Researcher: The target is a conjugal transfer protein from Bacillota: MAMNDLKTIAKGAKLSIKDGHIVCPVCRMKTRQIIRPETEAKNLQVFCAQCKSQMLVNIKTGQCSFVSPC

The starting design is a 91-residue minibinder: MSIKEKIKKIEKEIKKYKKEAREIEIIVKKIESEAARRKFSSIKIIVNWLESHPENIKNNVKPSDKEDQIKILEEFLKDLEKEIKELKKLL

Here is the predicted structure of the unmutated complex.
Amino acid sequence: MAMNDLKTIAKGAKLSIKDGHIVCPVCRMKTRQIIRPETEAKNLQVFCAQCKSQMLVNIKTGQCSFVSPC
Amino acid sequence: MSIKEKIKKIEKEIKKYKKEAREIEIIVKKIESEAARRKFSSIKIIVNWLESHPENIKNNVKPSDKEDQIKILEEFLKDLEKEIKELKKLL
Repeated sequence: MAMNDLKTIAKGAKLSIKDGHIVCPVCRMKTRQIIRPETEAKNLQVFCAQCKSQMLVNIKTGQCSFVSPC
Repeated sequence: MSIKEKIKKIEKEIKKYKKEAREIEIIVKKIESEAARRKFSSIKIIVNWLESHPENIKNNVKPSDKEDQIKILEEFLKDLEKEIKELKKLL
């Protein structure tokens, strides 16, 4: 799988969370995007500073789901 | 300062960096420096994300969560300022 290919990630897939931060599904480094138990967002743009990947996510109930590449 | 006022200040700052990036792009396209072109490519990607993200925050993030997003934007703006200064040293 190409490291920069967000197109292979299924809509609705749960993204990993480490230390309260969304983990980039491409390079697997923590993003700056913090998630708290009560954080709610729909179609939030998330940018990974490490690999420059951009994506839309939904955040609810302490979980993050993938929407699409930006 | 209110969240609305903080976002407006950030939007003004992003507009400033977008204008600066367009001016630098003209220079970078004329020089033969791979390092400067790679650095500019990274800057352009960050500027493009910063340009759209404040509206995304306004429309898609619960009010109580907007402060976290503002702090994230502020961190990226500091990185952008640093990256632009470093690029200018290559020009």

Where do they meet?

Modeller: The binder's second helix lies against target strand residues, including Gln45 and Phe47. The loop that follows runs along target Glu38 to Asn43, and the third helix reaches target Arg32 to Arg36. All structures and binding effects here are computed predictions, not measurements.

Researcher: The first trial is D68N/E75K/F76V. Binder Asp68 and Glu75 form salt bridges with target Arg36 and Arg32, while Phe76 packs against Arg32, Phe47 and Ala49. What happens?

Modeller: Predicted binding is far weaker, with no reliable placement of the binder. Removing acids, putting lysine near arginine and shrinking a hydrophobic side chain could all contribute.

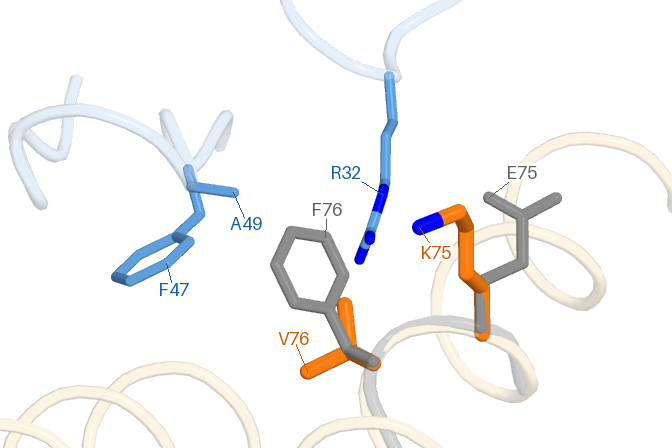
F76V and E75K overlaid on the earlier pose near target Arg32, Phe47 and Ala49, with old side chains gray, new ones orange and target residues blue. The close-ups each come from a single predicted structure, whose polar contacts are dashed; the description keeps to bonds found in a majority of the models.

Researcher: What about N60Q? Binder Asn60 pairs backbone to backbone with target Lys42 and hydrogen-bonds to the Asn43 backbone.

Modeller: That is a predicted loss. Gln60 rests against Lys42 but makes neither bond, so the longer amide may fit less well in this setting.

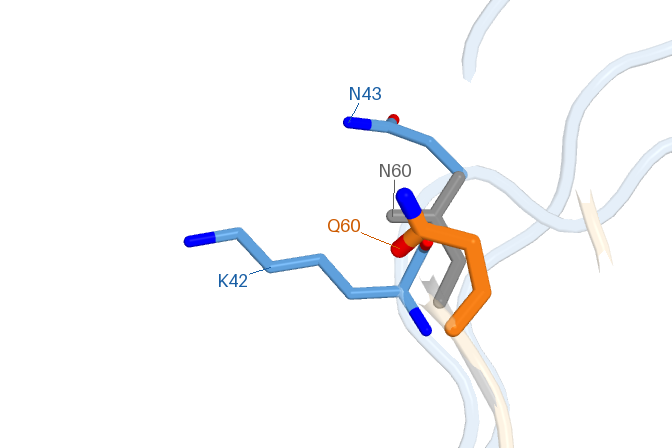
N60Q beside target Lys42 and Asn43.

Researcher: Next is K62R/D65N/Q69Y. Binder Lys62 bonds to the backbone of target Glu38 and Glu40, and Asp65 to that of Glu40. Gln69 bonds to target Gln33 and touches Leu44.

Modeller: It is predicted to bind much more weakly, and its position is uncertain. Tyrosine may crowd the interface, but the substitutions cannot be separated.

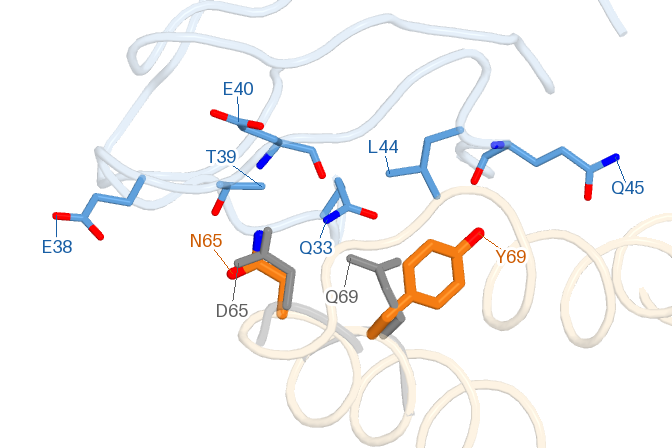
D65N and Q69Y overlaid on the earlier pose near target Gln33, Glu40 and Leu44.

Researcher: And D65H/Q69Y/E75G? These binder positions contact target Glu40, Gln33 and Arg32, respectively.

Modeller: A large predicted loss, again without a dependable pose. Rings replace compact polar groups, and glycine gives up a salt bridge and may loosen the helix.

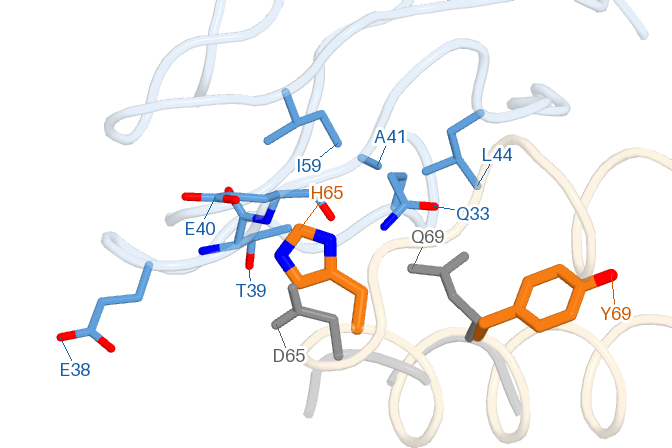
D65H and Q69Y overlaid on the earlier pose near target Gln33, Thr39, Glu40 and Leu44.

Researcher: Consider N56S. Binder Asn56 hydrogen-bonds to the backbone of target Asn43 and Gln45 and lies against Leu44.

Modeller: It is expected to reduce affinity. Ser56 keeps the Gln45 bond, and binder His53 gains one to that backbone, but the Asn43 and Leu44 contacts go. Serine probably cannot span the strand as an amide can.

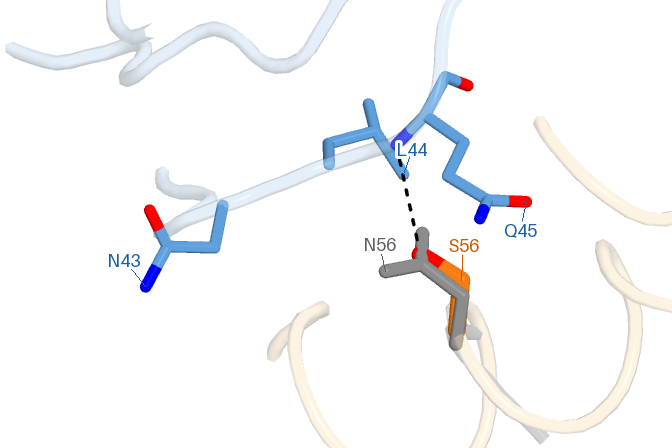
N56S beside target Asn43, Leu44 and Gln45.

Researcher: How does W49F fare? Binder Trp49 packs against target Phe47 and Gln54.

Modeller: It is predicted to bind more tightly and becomes the running best. Phe49 keeps those contacts and adds target Gln45, to which binder His53 now hydrogen-bonds. The smaller aromatic ring may let the helix settle against the strand.

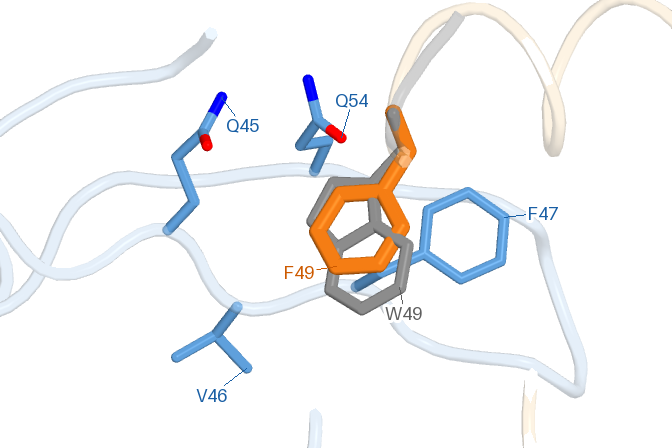
W49F among target Gln45, Phe47 and Gln54.

Researcher: On that design, take I45V/D65E/D79E. Binder Ile45 touches target Phe47 and Lys52, Asp65 contacts Thr39 and Glu40, and Asp79 pairs with Arg32.

Modeller: Predicted binding is much weaker. Val45 keeps its contacts, but Glu79 loses the salt bridge. Glu65 bonds to target Thr39 and comes near the like charge of Glu38, while the binder loop loses its backbone pairing. The longer acids probably misplace their charges.

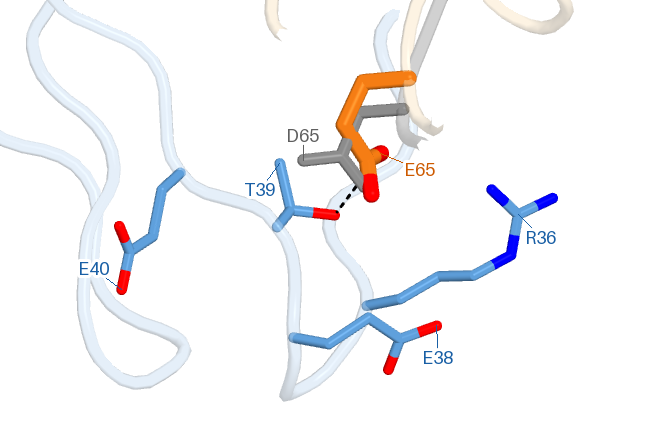
D65E near target Arg36, Glu38, Thr39 and Glu40.

Researcher: What of N60T/F76I/D79E? Binder Asn60 bonds to target Lys42 and Asn43, Phe76 covers Arg32, Phe47 and Ala49, and Asp79 pairs with Arg32.

Modeller: The set is expected to reduce affinity. Thr60 packs without bonding, Ile76 only grazes the target, and Glu79 has no lasting partner. Binder Ile45 and Ile46 also leave target Phe47, so the cost may be spread across the interface.

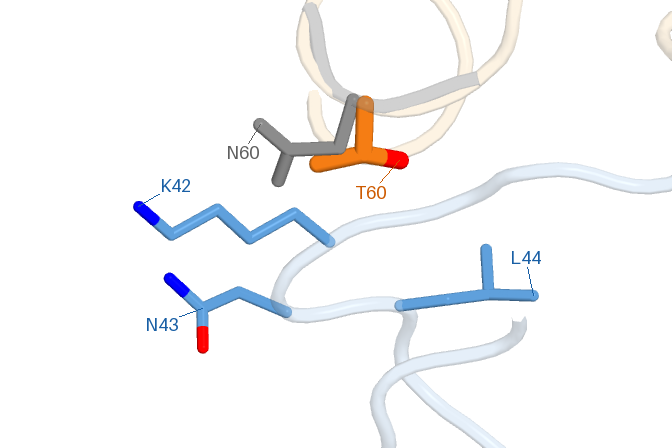
N60T beside target Lys42, Asn43 and Leu44.

Researcher: Now S52G, where binder Ser52 hydrogen-bonds to target Gln45.

Modeller: A predicted loss. Gly52 hardly reaches Gln45, and binder Gln69 loses its bond to target Gln33. The hydroxyl probably helps, and glycine may also make the helix less stable.

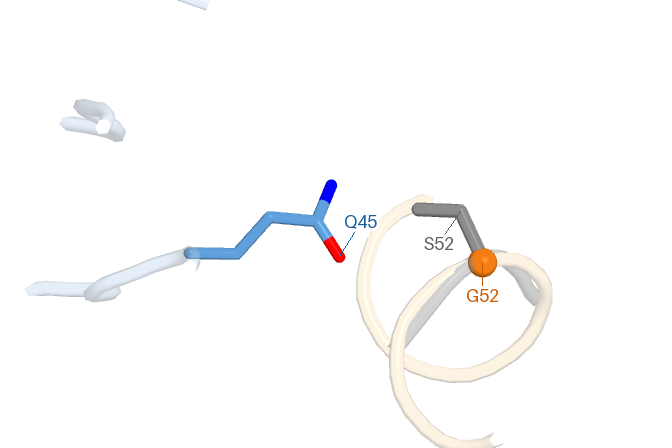
S52G beside target Gln45.

Researcher: And F49L? Binder Phe49 sits against target Gln45, Phe47 and Gln54.

Modeller: It is predicted to bind far more weakly. Leu49 keeps Phe47 and Gln54 but misses Gln45. Binder His53 loses a bond to Gln45, Ile45 leaves target Phe47, and Lys62 loses its backbone pairing. A flat ring seems to seat this helix in a way that hydrophobicity alone does not.

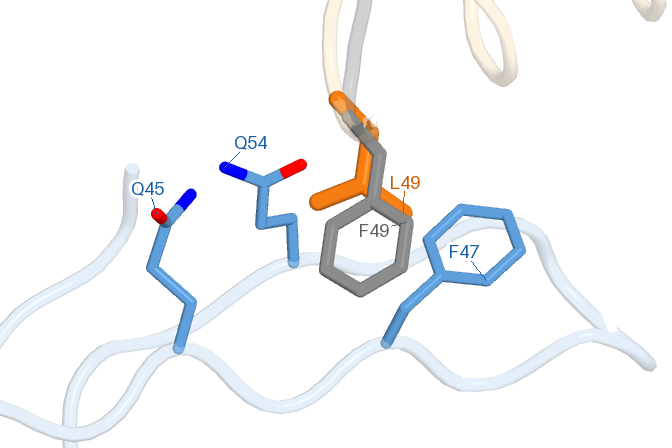
F49L among target Gln45, Phe47 and Gln54.

Researcher: Then comes I45D/N56I/Q69V. Binder Ile45 touches target Phe47 and Lys52, Asn56 bonds to the strand backbone, and Gln69 bonds to Gln33.

Modeller: Predicted affinity drops sharply, and no trustworthy complex emerges. Isoleucine and valine cannot replace amide hydrogen bonds, and an acid may sit poorly beside target Phe47.

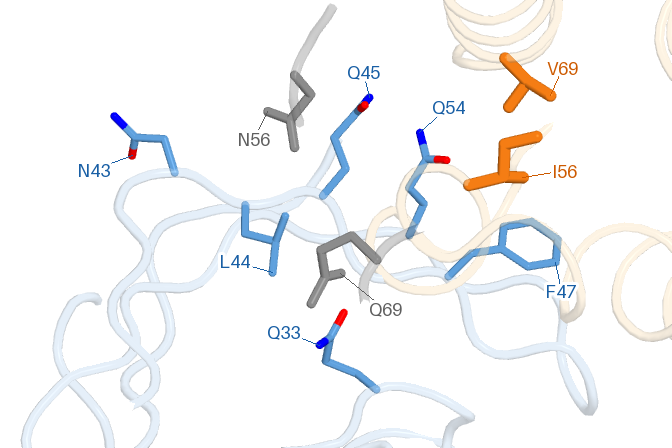
N56I and Q69V overlaid on the earlier pose near target Gln33, Asn43, Leu44 and Gln45.

Researcher: What about I46T/N56R/E75M? Binder Ile46 touches target Phe47, Asn56 bridges Asn43 and Gln45, and Glu75 pairs with Arg32.

Modeller: Predicted binding is weaker. Thr46 still touches Phe47, and Met75 meets Arg32 without a salt bridge. Arg56 keeps the Asn43 bond and reaches target Leu56, but both it and binder His53 lose their bonds to Gln45. A new salt bridge from binder Glu83 to target Lys52 apparently does not compensate.

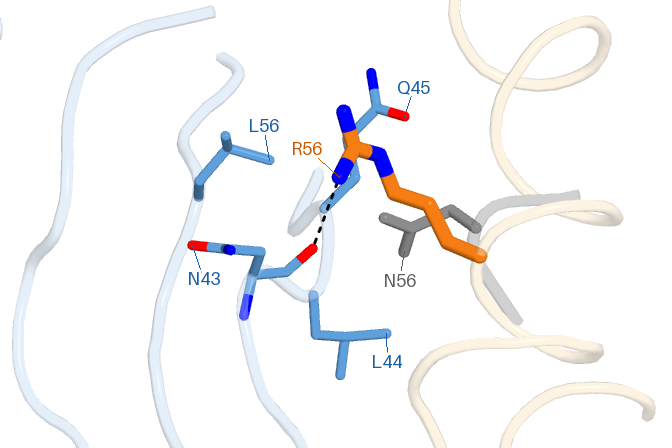
N56R near target Asn43, Leu44, Gln45 and Leu56.

Researcher: Take F49L/Q69R/E75D. Binder Phe49 packs around target Phe47, Gln69 bonds to Gln33, and Glu75 pairs with Arg32.

Modeller: That is a large predicted loss, with the docking unresolved. F49L is costly in the predictions even alone, so the roles of the bulkier Arg69 and shorter Asp75 remain unclear.

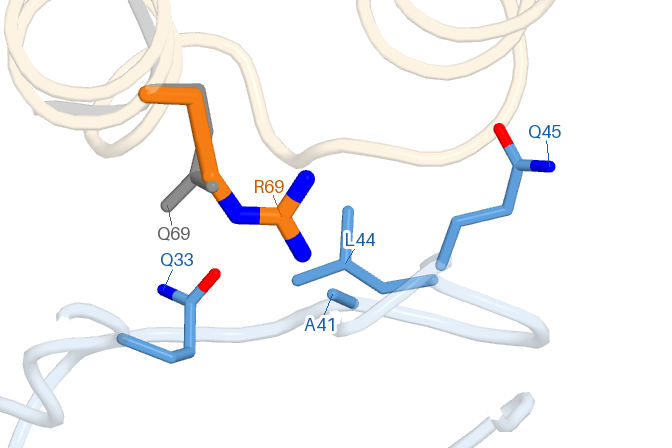
Q69R overlaid on the earlier pose near target Gln33, Ala41, Leu44 and Gln45.

Researcher: How about H53N/V61K/D65K? Binder His53 bonds to target Gln45, Val61 brushes Glu40, Ala41 and Leu44, and Asp65 bonds to the Glu40 backbone.

Modeller: These are expected to reduce affinity greatly, and the binder finds no convincing position. Among other possibilities, lysine cannot accept a backbone hydrogen bond as aspartate can.

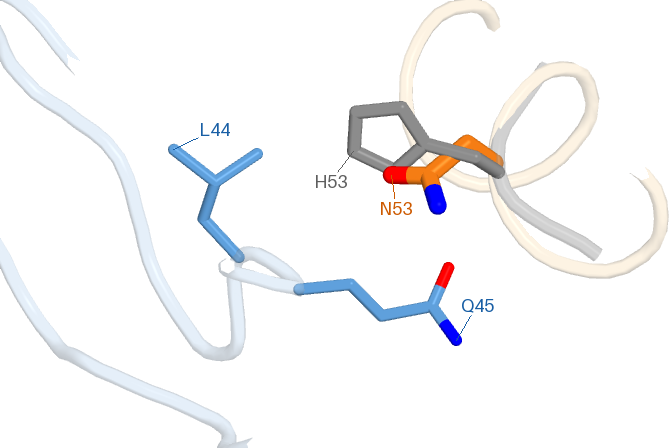
H53N overlaid on the earlier pose beside target Leu44 and Gln45.

Researcher: Next, K62R/I72M/F76L. Binder Lys62 bonds to target Glu38 and Glu40, Ile72 touches Arg32 and Gln33, and Phe76 covers Arg32, Phe47 and Ala49.

Modeller: It is predicted to bind more weakly. Arg62 keeps the Glu38 bond but loses the backbone pairing with Glu40. Met72 and Leu76 touch only Arg32, so thinner packing along the third helix is a plausible cause.

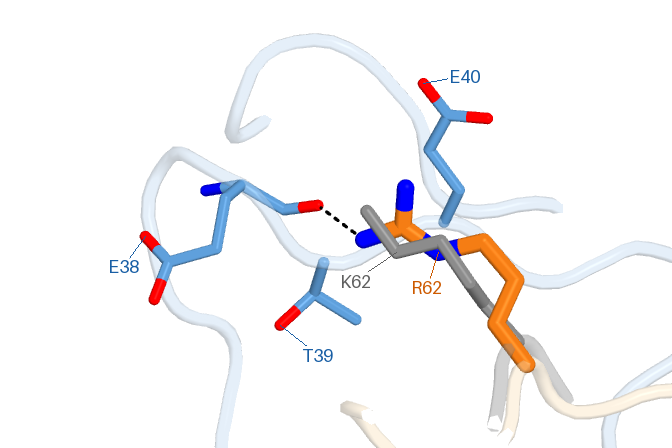
K62R beside target Glu38, Thr39 and Glu40.

Researcher: And F49L/K62R/E75I? Binder Phe49 contacts target Gln45, Phe47 and Gln54, Lys62 holds Glu38 and Glu40, and Glu75 pairs with Arg32.

Modeller: Predicted binding is far weaker. Arg62 keeps both bonds, but Ile75 cannot form a salt bridge, and Leu49 and binder His53 lose their packing and bonds, respectively, with Gln45. The resemblance to F49L alone suggests that substitution could explain much of it.

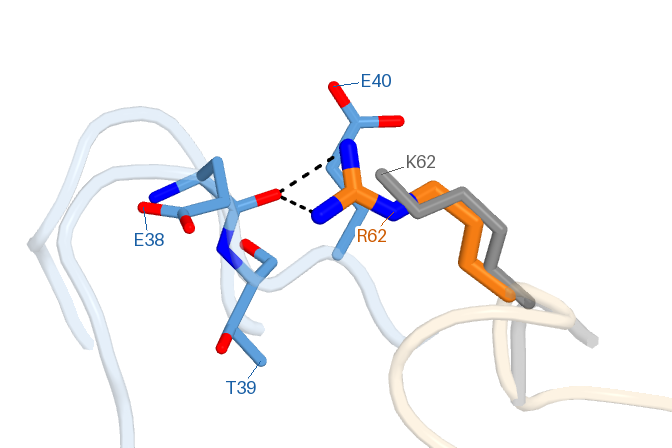
K62R along target Glu38, Thr39 and Glu40.

Researcher: Consider N56F/D68Y/I72V. Binder Asn56 bonds to target Asn43 and Gln45, Asp68 touches Ile34 and pairs with Arg36, and Ile72 meets Arg32 and Gln33.

Modeller: A steep predicted loss, with no credible pose. Bulky rings replace small polar groups, which may both crowd the surface and leave target groups without partners.

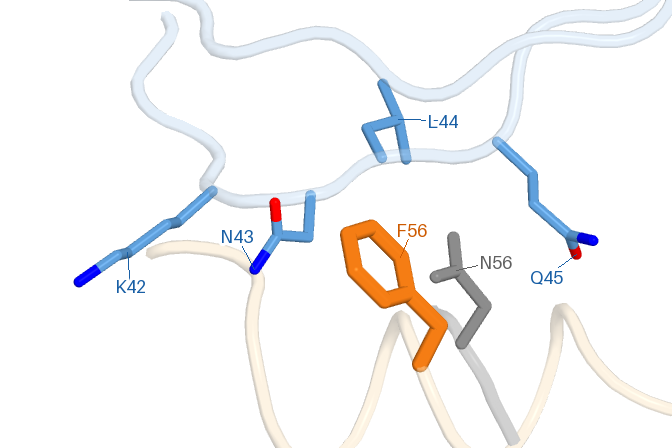
N56F overlaid on the earlier pose near target Lys42, Asn43, Leu44 and Gln45.

Researcher: What about S42D/I45A/N60Q? Binder Ser42 grazes target Lys52, Ile45 packs against Phe47 and Lys52, and Asn60 bonds to Lys42 and Asn43.

Modeller: The combination is expected to enhance affinity and becomes the running best. Asp42 packs against Lys52, and Ala45 still touches Phe47. Gln60 keeps the Lys42 backbone pairing without the Asn43 bond, while binder Lys62 loses its pairing with Glu40. An acid near lysine may help, though no salt bridge appears. N60Q alone is a predicted loss on the starting design, and the contacts do not fully explain this gain.

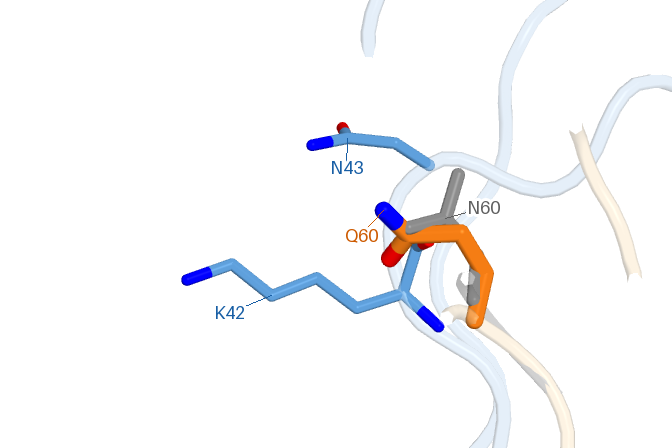
N60Q next to target Lys42 and Asn43.

Researcher: From there, take M1S/I46L/N56S. Binder Met1 has no lasting target contact, Ile46 touches target Phe47, and Asn56 bridges Asn43 and Gln45.

Modeller: Predicted binding is weaker. Ser1 stays out of contact and Leu46 keeps Phe47, but Ser56 only skims the strand. Binder Ala45 leaves Phe47, and His53 loses a bond to Gln45. This fits the earlier N56S result, though that substitution is not isolated here.

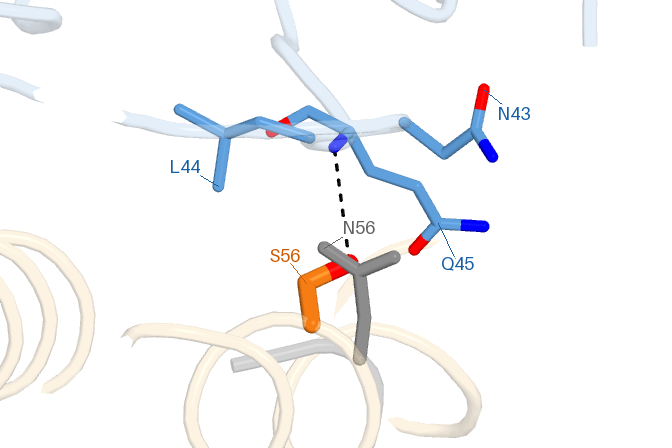
N56S near target Asn43, Leu44 and Gln45.

Researcher: Which design comes out best overall?

Modeller: The one carrying S42D/I45A/W49F/N60Q, which has a confidently modelled interface and is predicted to bind more tightly than the start: MSIKEKIKKIEKEIKKYKKEAREIEIIVKKIESEAARRKFSDIKAIVNFLESHPENIKNQVKPSDKEDQIKILEEFLKDLEKEIKELKKLL

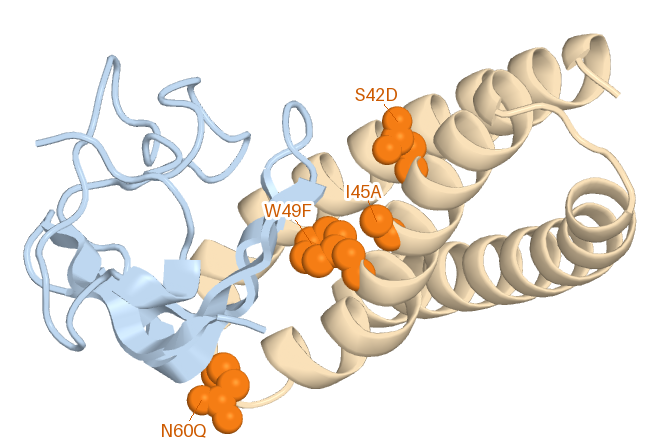
The final complex, with the target pale blue, the binder pale orange and side chains that differ from the start as orange spheres.

Researcher: What does this target want from a binder?

Modeller: The clearest predicted preferences lie around target Gln45 and Phe47. At binder position 49, phenylalanine is favored over tryptophan and especially over leucine. Asn56 offers a compact amide to the target strand's backbone, while Ser52 and His53 hydrogen-bond to Gln45. Nonpolar residues at binder positions 45 and 46 meet Phe47, with Ala45 favored as part of a set with Asp42 and Gln60.

Elsewhere the evidence comes from combined substitutions and is less certain. The predictions favor keeping binder Asp68, Glu75 and Asp79 opposite target Arg36 and Arg32, with Ile72 and Phe76 packing alongside. They also favor Asp65 at the target's Glu40 backbone and Gln69 at its Gln33.

They argue against lengthening the acids at binder positions 65 and 79, replacing the ring at 76 with an aliphatic side chain, putting glycine at 52, or trading the amides at 56 and 69 for bulky or nonpolar groups.